Mutating a nanobody against a Paracoccus VOC family protein

The target was a VOC family protein from Paracoccus: MQFIPYLSFQGECRPAFTTYAEIFDGTLELMPFSDMPPGDGMPSLPPEQAGWIMHGSVTLPDGGLLMGADMPPQFGGERMAGASVAISLPSPAEVNRVFDALKVDAQTIAMEVGPTFFSPAFGMLTDRFGTSWMIMTEPQ

The starting nanobody, numbered sequentially along its chain: QVQLVESGGGLVRTGGSLRLSCAASGSTFNLPPTKWYRQAPGLQREWIATIFLGGGTVYASSVEGRFTGSRENEETVYLYLNNLEPEDTAVYYCEVFDVKTKETYWGQGTQVTVSS

The predicted pose of the binder on its target:
């Protein structure tokens, strides 16, 4: 059994997952709506949604998986809200590296990296694509 | 390789309801939307619903308002069939397109029979 985050965007999926693949050294796969055969159950998207991603994934070297899509509102889709992706990393140095990479043009920095009662390095942010993260050091 | 298994079909009276399920296994984590089709005897296979991984839905006009799709998780989707009529009698299939292999996978189907 695995818990896999499915991130919901409305136009940001490609730049977001490209960025995440770089940060996490992962393998990027993207499927735009335009790659689907025309017809059966895949209506044409309006021009403002050209290039929107129907499904994307980043596969980590250890087999971990991050998934997401652009969610057209006409199909009942919404941007993600109310959830965070939590990441445990082996050291405070790695926490700072990942946090600093995600922090570029971040929408909100809820907590800069610092010690807490449960982790020697913990930070929280919503990145420029609207994904909320909790980045922390694994307990030693 | 993706494997799809439909279930929940059966015999029901006109006006009745059923819940179909489509369970996916194998390399499902990168899969796009689950589509539902049906095929009545002597007719061509008909698309009826698309359920996106994020929970969005699109329906054919023939079933809109009566059928409701939902996703339980990455591997399982449901199709709720309400206010069934004899014309809804068909084998119901789910279908998934694998982004990695560019292959389309179908389940074996589940029979729905609506009696008058």
């Amino acid at each position: 059994m695995q818990f896999i985050p499915y991130l919901s965007f409305q136009g940001e999926c490609r730049p977001a997952f490209t960025t995440y693949a770089e940060i996490f050294d992962g393998t990027l796969e993207l499927m735009p709506f335009s790659d689907m055969p025309p017809g059966d159950g895949m209506p044409s998207l309006p021009p403002e949604q050209a290039g929107w991603i129907m499904h994307g994934s980043v596969t980590l070297p250890d087999g971990g998986l991050l998934m997401g899509a652009d969610m057209p509102p006409q199909f009942g889709g919404e941007r993600m809200a109310g959830a965070s992706v939590a990441i445990s990393l082996p050291s405070p140095a790695e926490v700072n590296r990942v946090f600093d990479a995600l922090k570029v043009d971040a929408q909100t920095i809820a907590m800069e990296v610092g010690p807490t009662f449960f982790s020697p390095a913990f930070g929280m942010l919503t990145d420029r694509f609207g994904t909320s993260w909790m980045i922390m050091t694994e307990p030693q | 390789q993706v494997q799809l298994v439909e279930s929940g079909g059966g015999l029901v009276r006109t006006g009745g309801s059923l819940r179909l399920s489509c369970a996916a296994s194998g390399s499902t984590f990168n899969l796009p939307p689950t589509k539902w089709y049906r095929q009545a005897p002597g007719l061509q296979r008909e698309w009826i619903a698309t359920i996106f991984l994020g929970g969005g839905t699109v329906y054919a006009s023939s079933v809109e308002g009566r059928f409701t799709g939902s996703r339980e998780n990455e591997e399982t989707v449901y199709l709720y069939l309400n206010n069934l009529e004899p014309e809804d009698t068909a084998v119901y299939y789910c279908e998934v397109f694998d982004v990695k292999t560019k292959e389309t996978y179908w389940g074996q189907g589940t029979q729905v029979t609506v009696s008058s």

Every structure and binding effect here was computed, so each is a plausible estimate rather than a measurement.

1. The first variant, V to A at position 58 in CDR2, was predicted to leave binding essentially unchanged. Like valine, the smaller alanine rested against target F75, so this contact apparently needed little bulk. The starting design remained the reference.

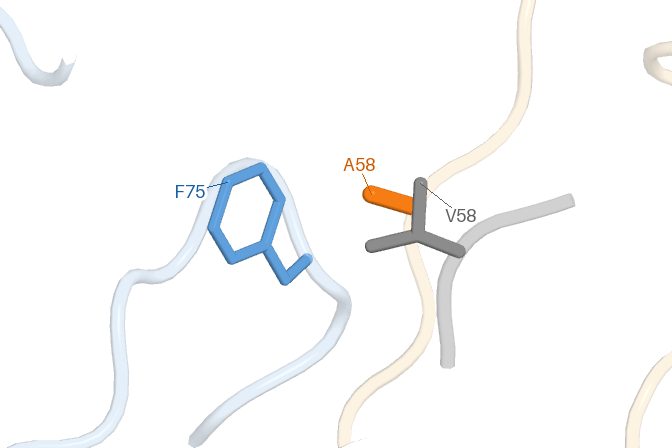
V to A at position 58 beside target F75, with the old side chain gray, the new one orange and target residues blue. Only one of the repeated predictions is pictured each time, with dashes for its possible hydrogen bonds; only those that persist from model to model count as bonds in the text.

2. Three mutations, P to V at position 32 and K to F at position 35 in CDR1, and K to A at position 102 in CDR3, were predicted to improve binding. V32 reached target M54, which proline had not steadily touched. Position 35 traded a hydrogen bond to the target's D40 backbone and contact with M42 for packing against M36 and G39 in the same loop. Position 102 lost only a faint contact with target D35. Nonpolar side chains plausibly suited this methionine-rich surface, and all three mutations entered the reference.

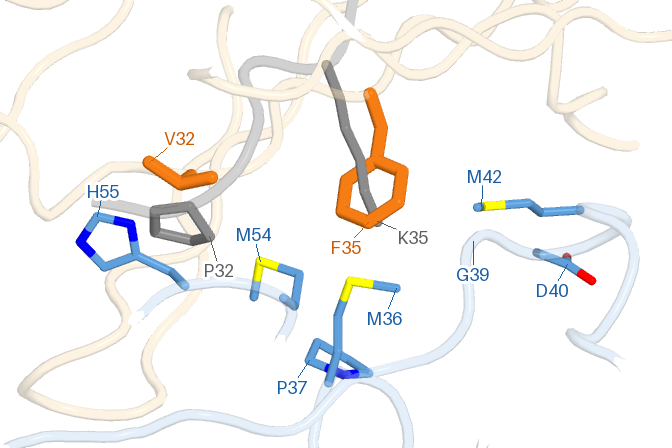
K to F at position 35 and P to V at position 32, with target M36, G39, D40, M42 and M54.

3. F to Y at position 35 was predicted to impair binding severely. Phenylalanine had lain against target M36 and G39, whereas the tyrosine variant could not be placed reliably on the target. Perhaps the added hydroxyl was hard to accommodate, but there were no dependable contacts to judge by. F35 stayed.

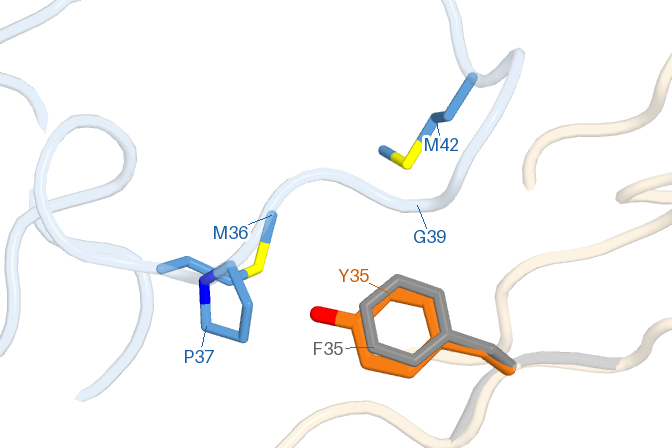
F to Y at position 35, overlaid on the earlier pose, with target M36, P37, G39 and M42.

4. With T to S at position 57 and F to V at position 97, the nanobody was predicted to bind more weakly. S57 in CDR2 kept its backbone hydrogen bond to target F75. In CDR3, V97 still touched target M31 and P37 but no longer reached M36 or M54, making the missing ring the likelier cause. Neither mutation was kept.

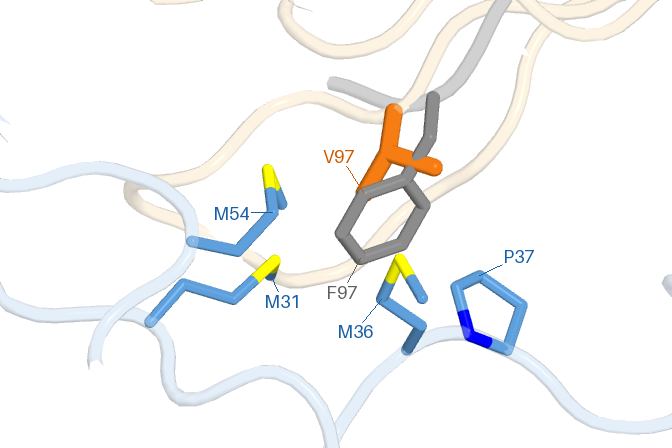
F to V at position 97, with target M31, M36, P37 and M54.

5. Reverting V to P at position 32 was predicted to impair binding. The contact with target M54 disappeared, as did a salt bridge between binder K100 and target E29. This single mutation suggested that valine had contributed to the gain in variant 2, and V32 was retained.

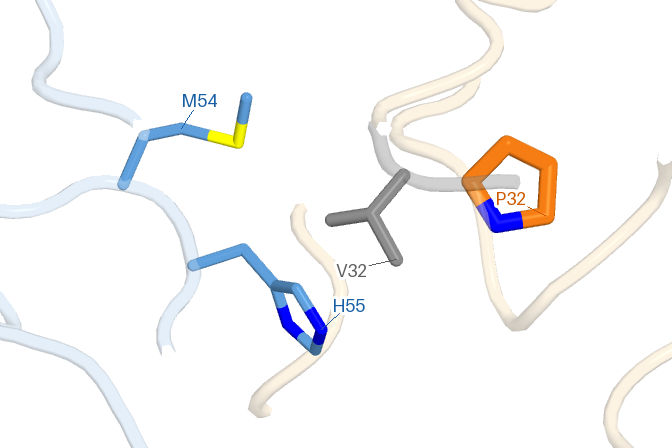
V to P at position 32, with target M54 and H55.

6. Weaker binding was predicted for F to D at position 35 together with F to Y at position 97. The binder's new aspartate made no lasting contact, and Y97 held on to target P37 while losing M31, M36 and M54. Added polarity probably suited these methionines poorly, though either mutation could have been responsible. The reference stood.

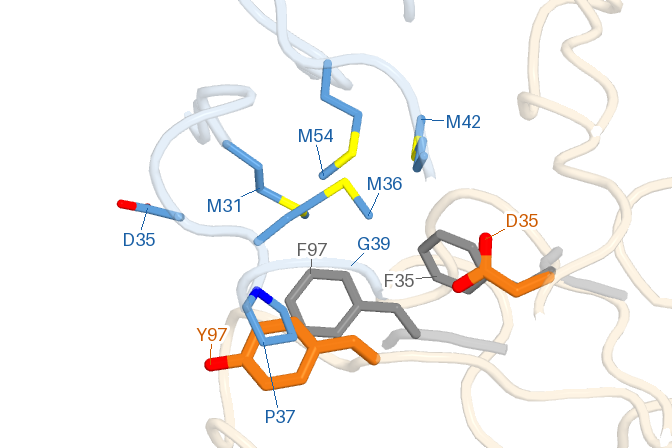
F to Y at position 97 and F to D at position 35, with target M31, M36, P37, G39 and M54.

7. F to Y at position 29 in CDR1 and V to W at position 99 in CDR3 were predicted to tighten binding. Binder Y29 touched target I4 and M67, just as phenylalanine had. W99 kept valine's contacts with target M31 and H55 and spread onto E29, L30 and G56. Its broad ring, covering more of these strands, seemed the likelier source of the gain. Both mutations were carried forward.

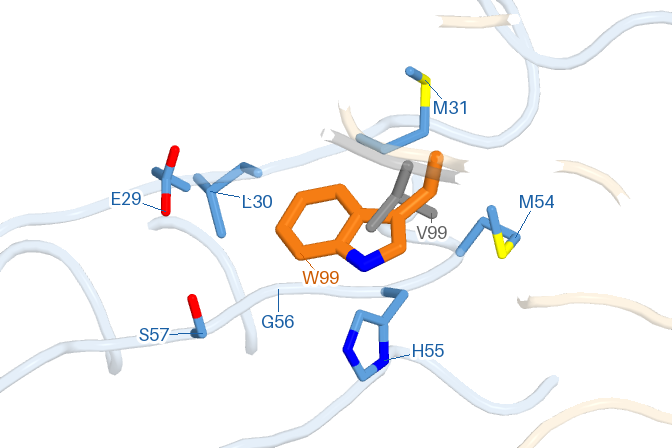
V to W at position 99, with target E29, L30, M31, H55 and G56.

8. On this new reference, V to P at position 32 was predicted to weaken binding greatly. Either residue only grazed target M54, so direct contact did not explain the drop. Binder Y29 and L53 both lost target M67, hinting that the rigid proline had shifted the loop or the pose. Valine stayed.

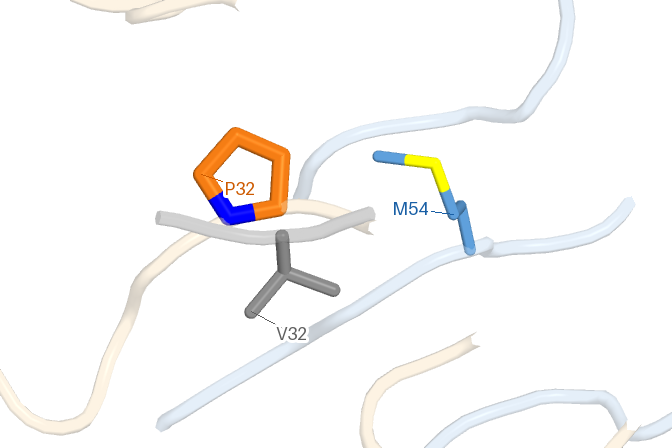
V to P at position 32, with target M54.

9. Y to N at position 29 made little difference to predicted binding. Asparagine gave up the packing on target I4 and M67, while binder K100 gained contact with target E29, and binder T104 with target P37. The ring at position 29 thus looked dispensable, which also pointed to W99 in variant 7. The reference kept Y29.

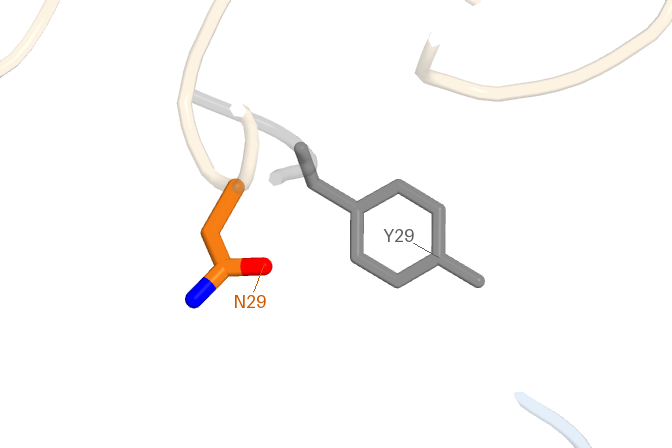
Y to N at position 29, with the old binder overlaid on the new pose and no target residue near enough to draw.

10. A variant combining Y to N at position 29, V to P at position 32 and T to N at position 104 was predicted to bind far more weakly. Neither N29 nor P32 held a steady contact, and position 104 in CDR3 still just brushed target P37. Binder F97 lost target M31, M36 and M54. Proline was the main suspect, given variant 8, and none of these mutations was adopted.

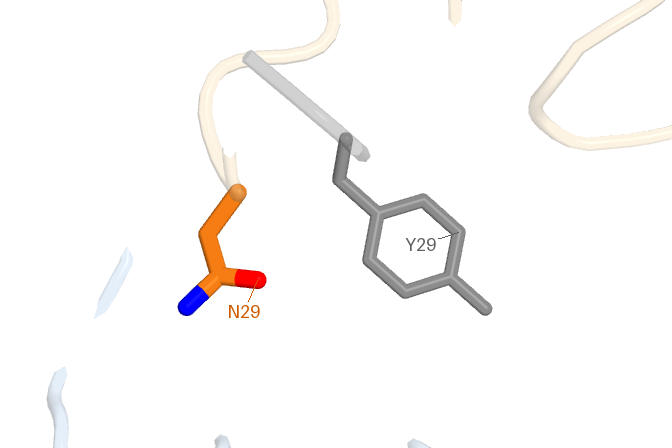
Y to N at position 29, with the old binder superimposed on the new pose and no target residue in drawing range.

11. P to V at position 33 in CDR1 was predicted to improve binding. Valine kept proline's contact with target M54 but lost M36. Meanwhile, binder V32 gained target H55, and W99 gained target S57. The benefit may therefore have been indirect, with a less constrained loop letting other residues settle against the strand. This variant became the reference.

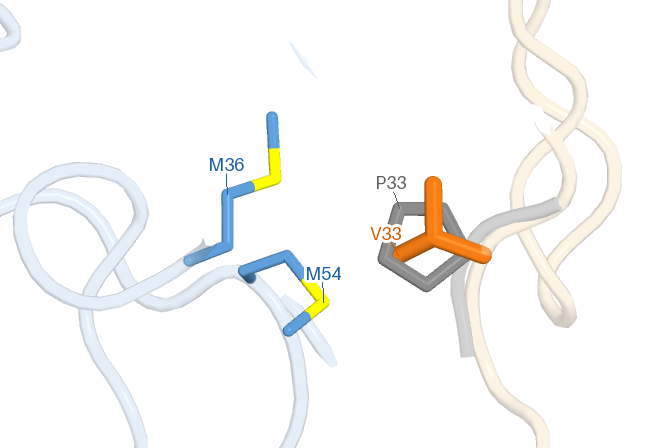
P to V at position 33, with target M36 and M54.

12. Binding was predicted to suffer badly from L to W at position 53, G to T at position 56 and T to I at position 104. In CDR2, W53 added target H55 and M67 to leucine's contact with Y6, and T56 pressed on target F75, which glycine had only skimmed. However, I104 loosened from target P37, and binder F35, W47 and F52 lost target G39, M42 and M36, respectively. The extra bulk may have disturbed the fit against that loop. The variant was dropped.

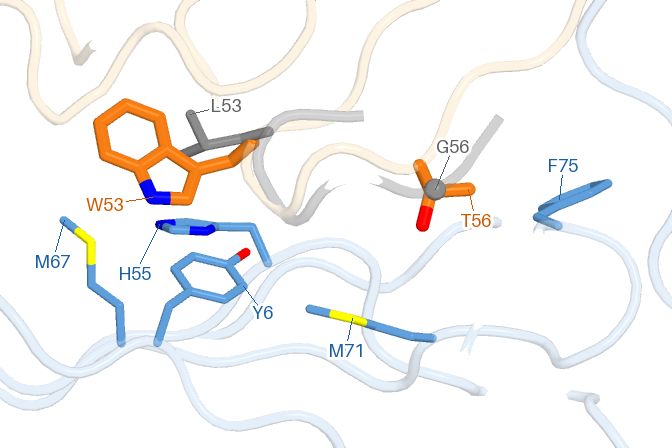
L to W at position 53 and G to T at position 56, with target Y6, H55, M67, M71 and F75.

13. T to I at position 28, Y to N at position 29 and V to P at position 32 were together predicted to leave binding about the same. I28 gained a glancing contact with target M67. Binder Y29 had by now lost steady contact, but N29 hydrogen-bonded to target H55 and packed against L65 and M67. This time P32 preserved valine's contacts with target M54 and H55, so the cost of proline apparently depended on its neighbors, which now included V33. The reference did not change.

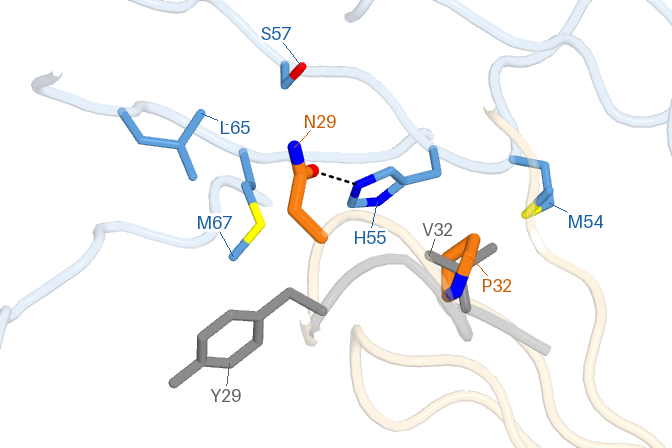
Y to N at position 29 and V to P at position 32, with target M54, H55, L65 and M67.

14. V to G at position 33 with W to V at position 99 was predicted to impair binding sharply. Glycine, lacking a side chain, lost target M54, and V99 kept only target M31 from the broad patch under tryptophan. Both mutations removed nonpolar packing, and their shares could not be separated. Neither was kept.

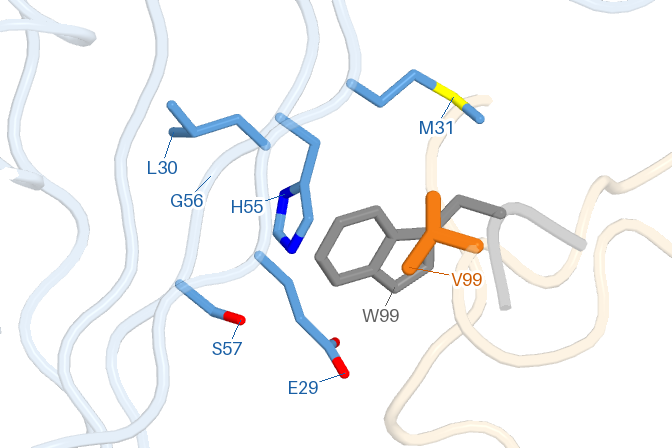
W to V at position 99, with target E29, L30, M31, H55, G56 and S57.

15. The pairing of F to E at position 35 and W to H at position 99 was predicted to bind more weakly. Glutamate made only faint contact with target G39 and M42, where phenylalanine had packed on G39. H99 touched just target M31, suggesting that a smaller, more polar ring could not replace tryptophan. Binder V32 and F97 also lost target M54. The reference was retained.

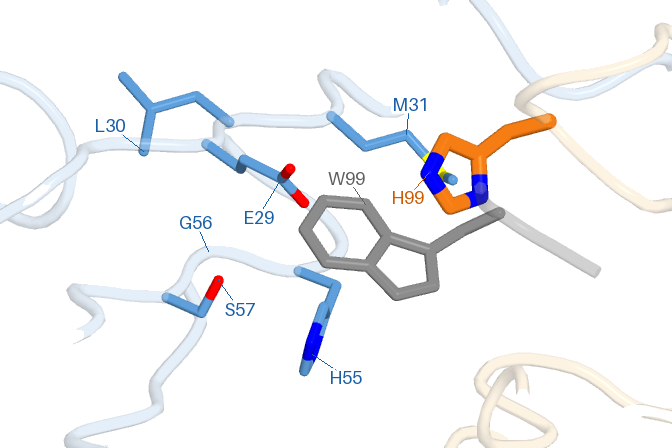
W to H at position 99, with target E29, L30, M31, H55, G56 and S57.

The best design was variant 11, with a confidently modelled interface and far tighter predicted binding than the start. It carried Y29, V32, V33, F35, W99 and A102: QVQLVESGGGLVRTGGSLRLSCAASGSTYNLVVTFWYRQAPGLQREWIATIFLGGGTVYASSVEGRFTGSRENEETVYLYLNNLEPEDTAVYYCEVFDWKTAETYWGQGTQVTVSS

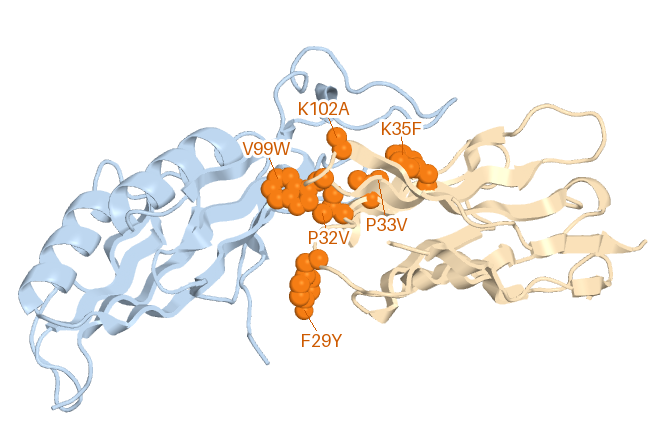
The whole final complex, with the target pale blue, the binder pale orange and the side chains that differ from the start as orange spheres.

Overall, the predictions favored nonpolar packing on the target's methionine-rich strands and loops. In CDR3, they preferred tryptophan at 99, spanning target E29 to M31 and H55 to S57, and phenylalanine at 97, against target M31, M36, P37 and M54. In CDR1, they preferred valines at 32 and 33 on target M54, and phenylalanine at 35 against target G39.

Binder W47, T50 and F52, never varied, also met the target's M42 loop, with F52 reaching target F33, M54 and F75. Binder L53 rested on target Y6. Polar support came from the binder's T57 backbone bonding to target F75 and its K100 pairing with target E29. Binder positions 29 and 58 tolerated smaller side chains.

The predictions argued against tyrosine at 35, proline at 33 and, in most settings, proline at 32. Less certainly, since these came only in combinations, they disfavored acidic residues at 35, smaller or more polar residues at 97 and 99, glycine at 33, and added bulk at 53 and 56.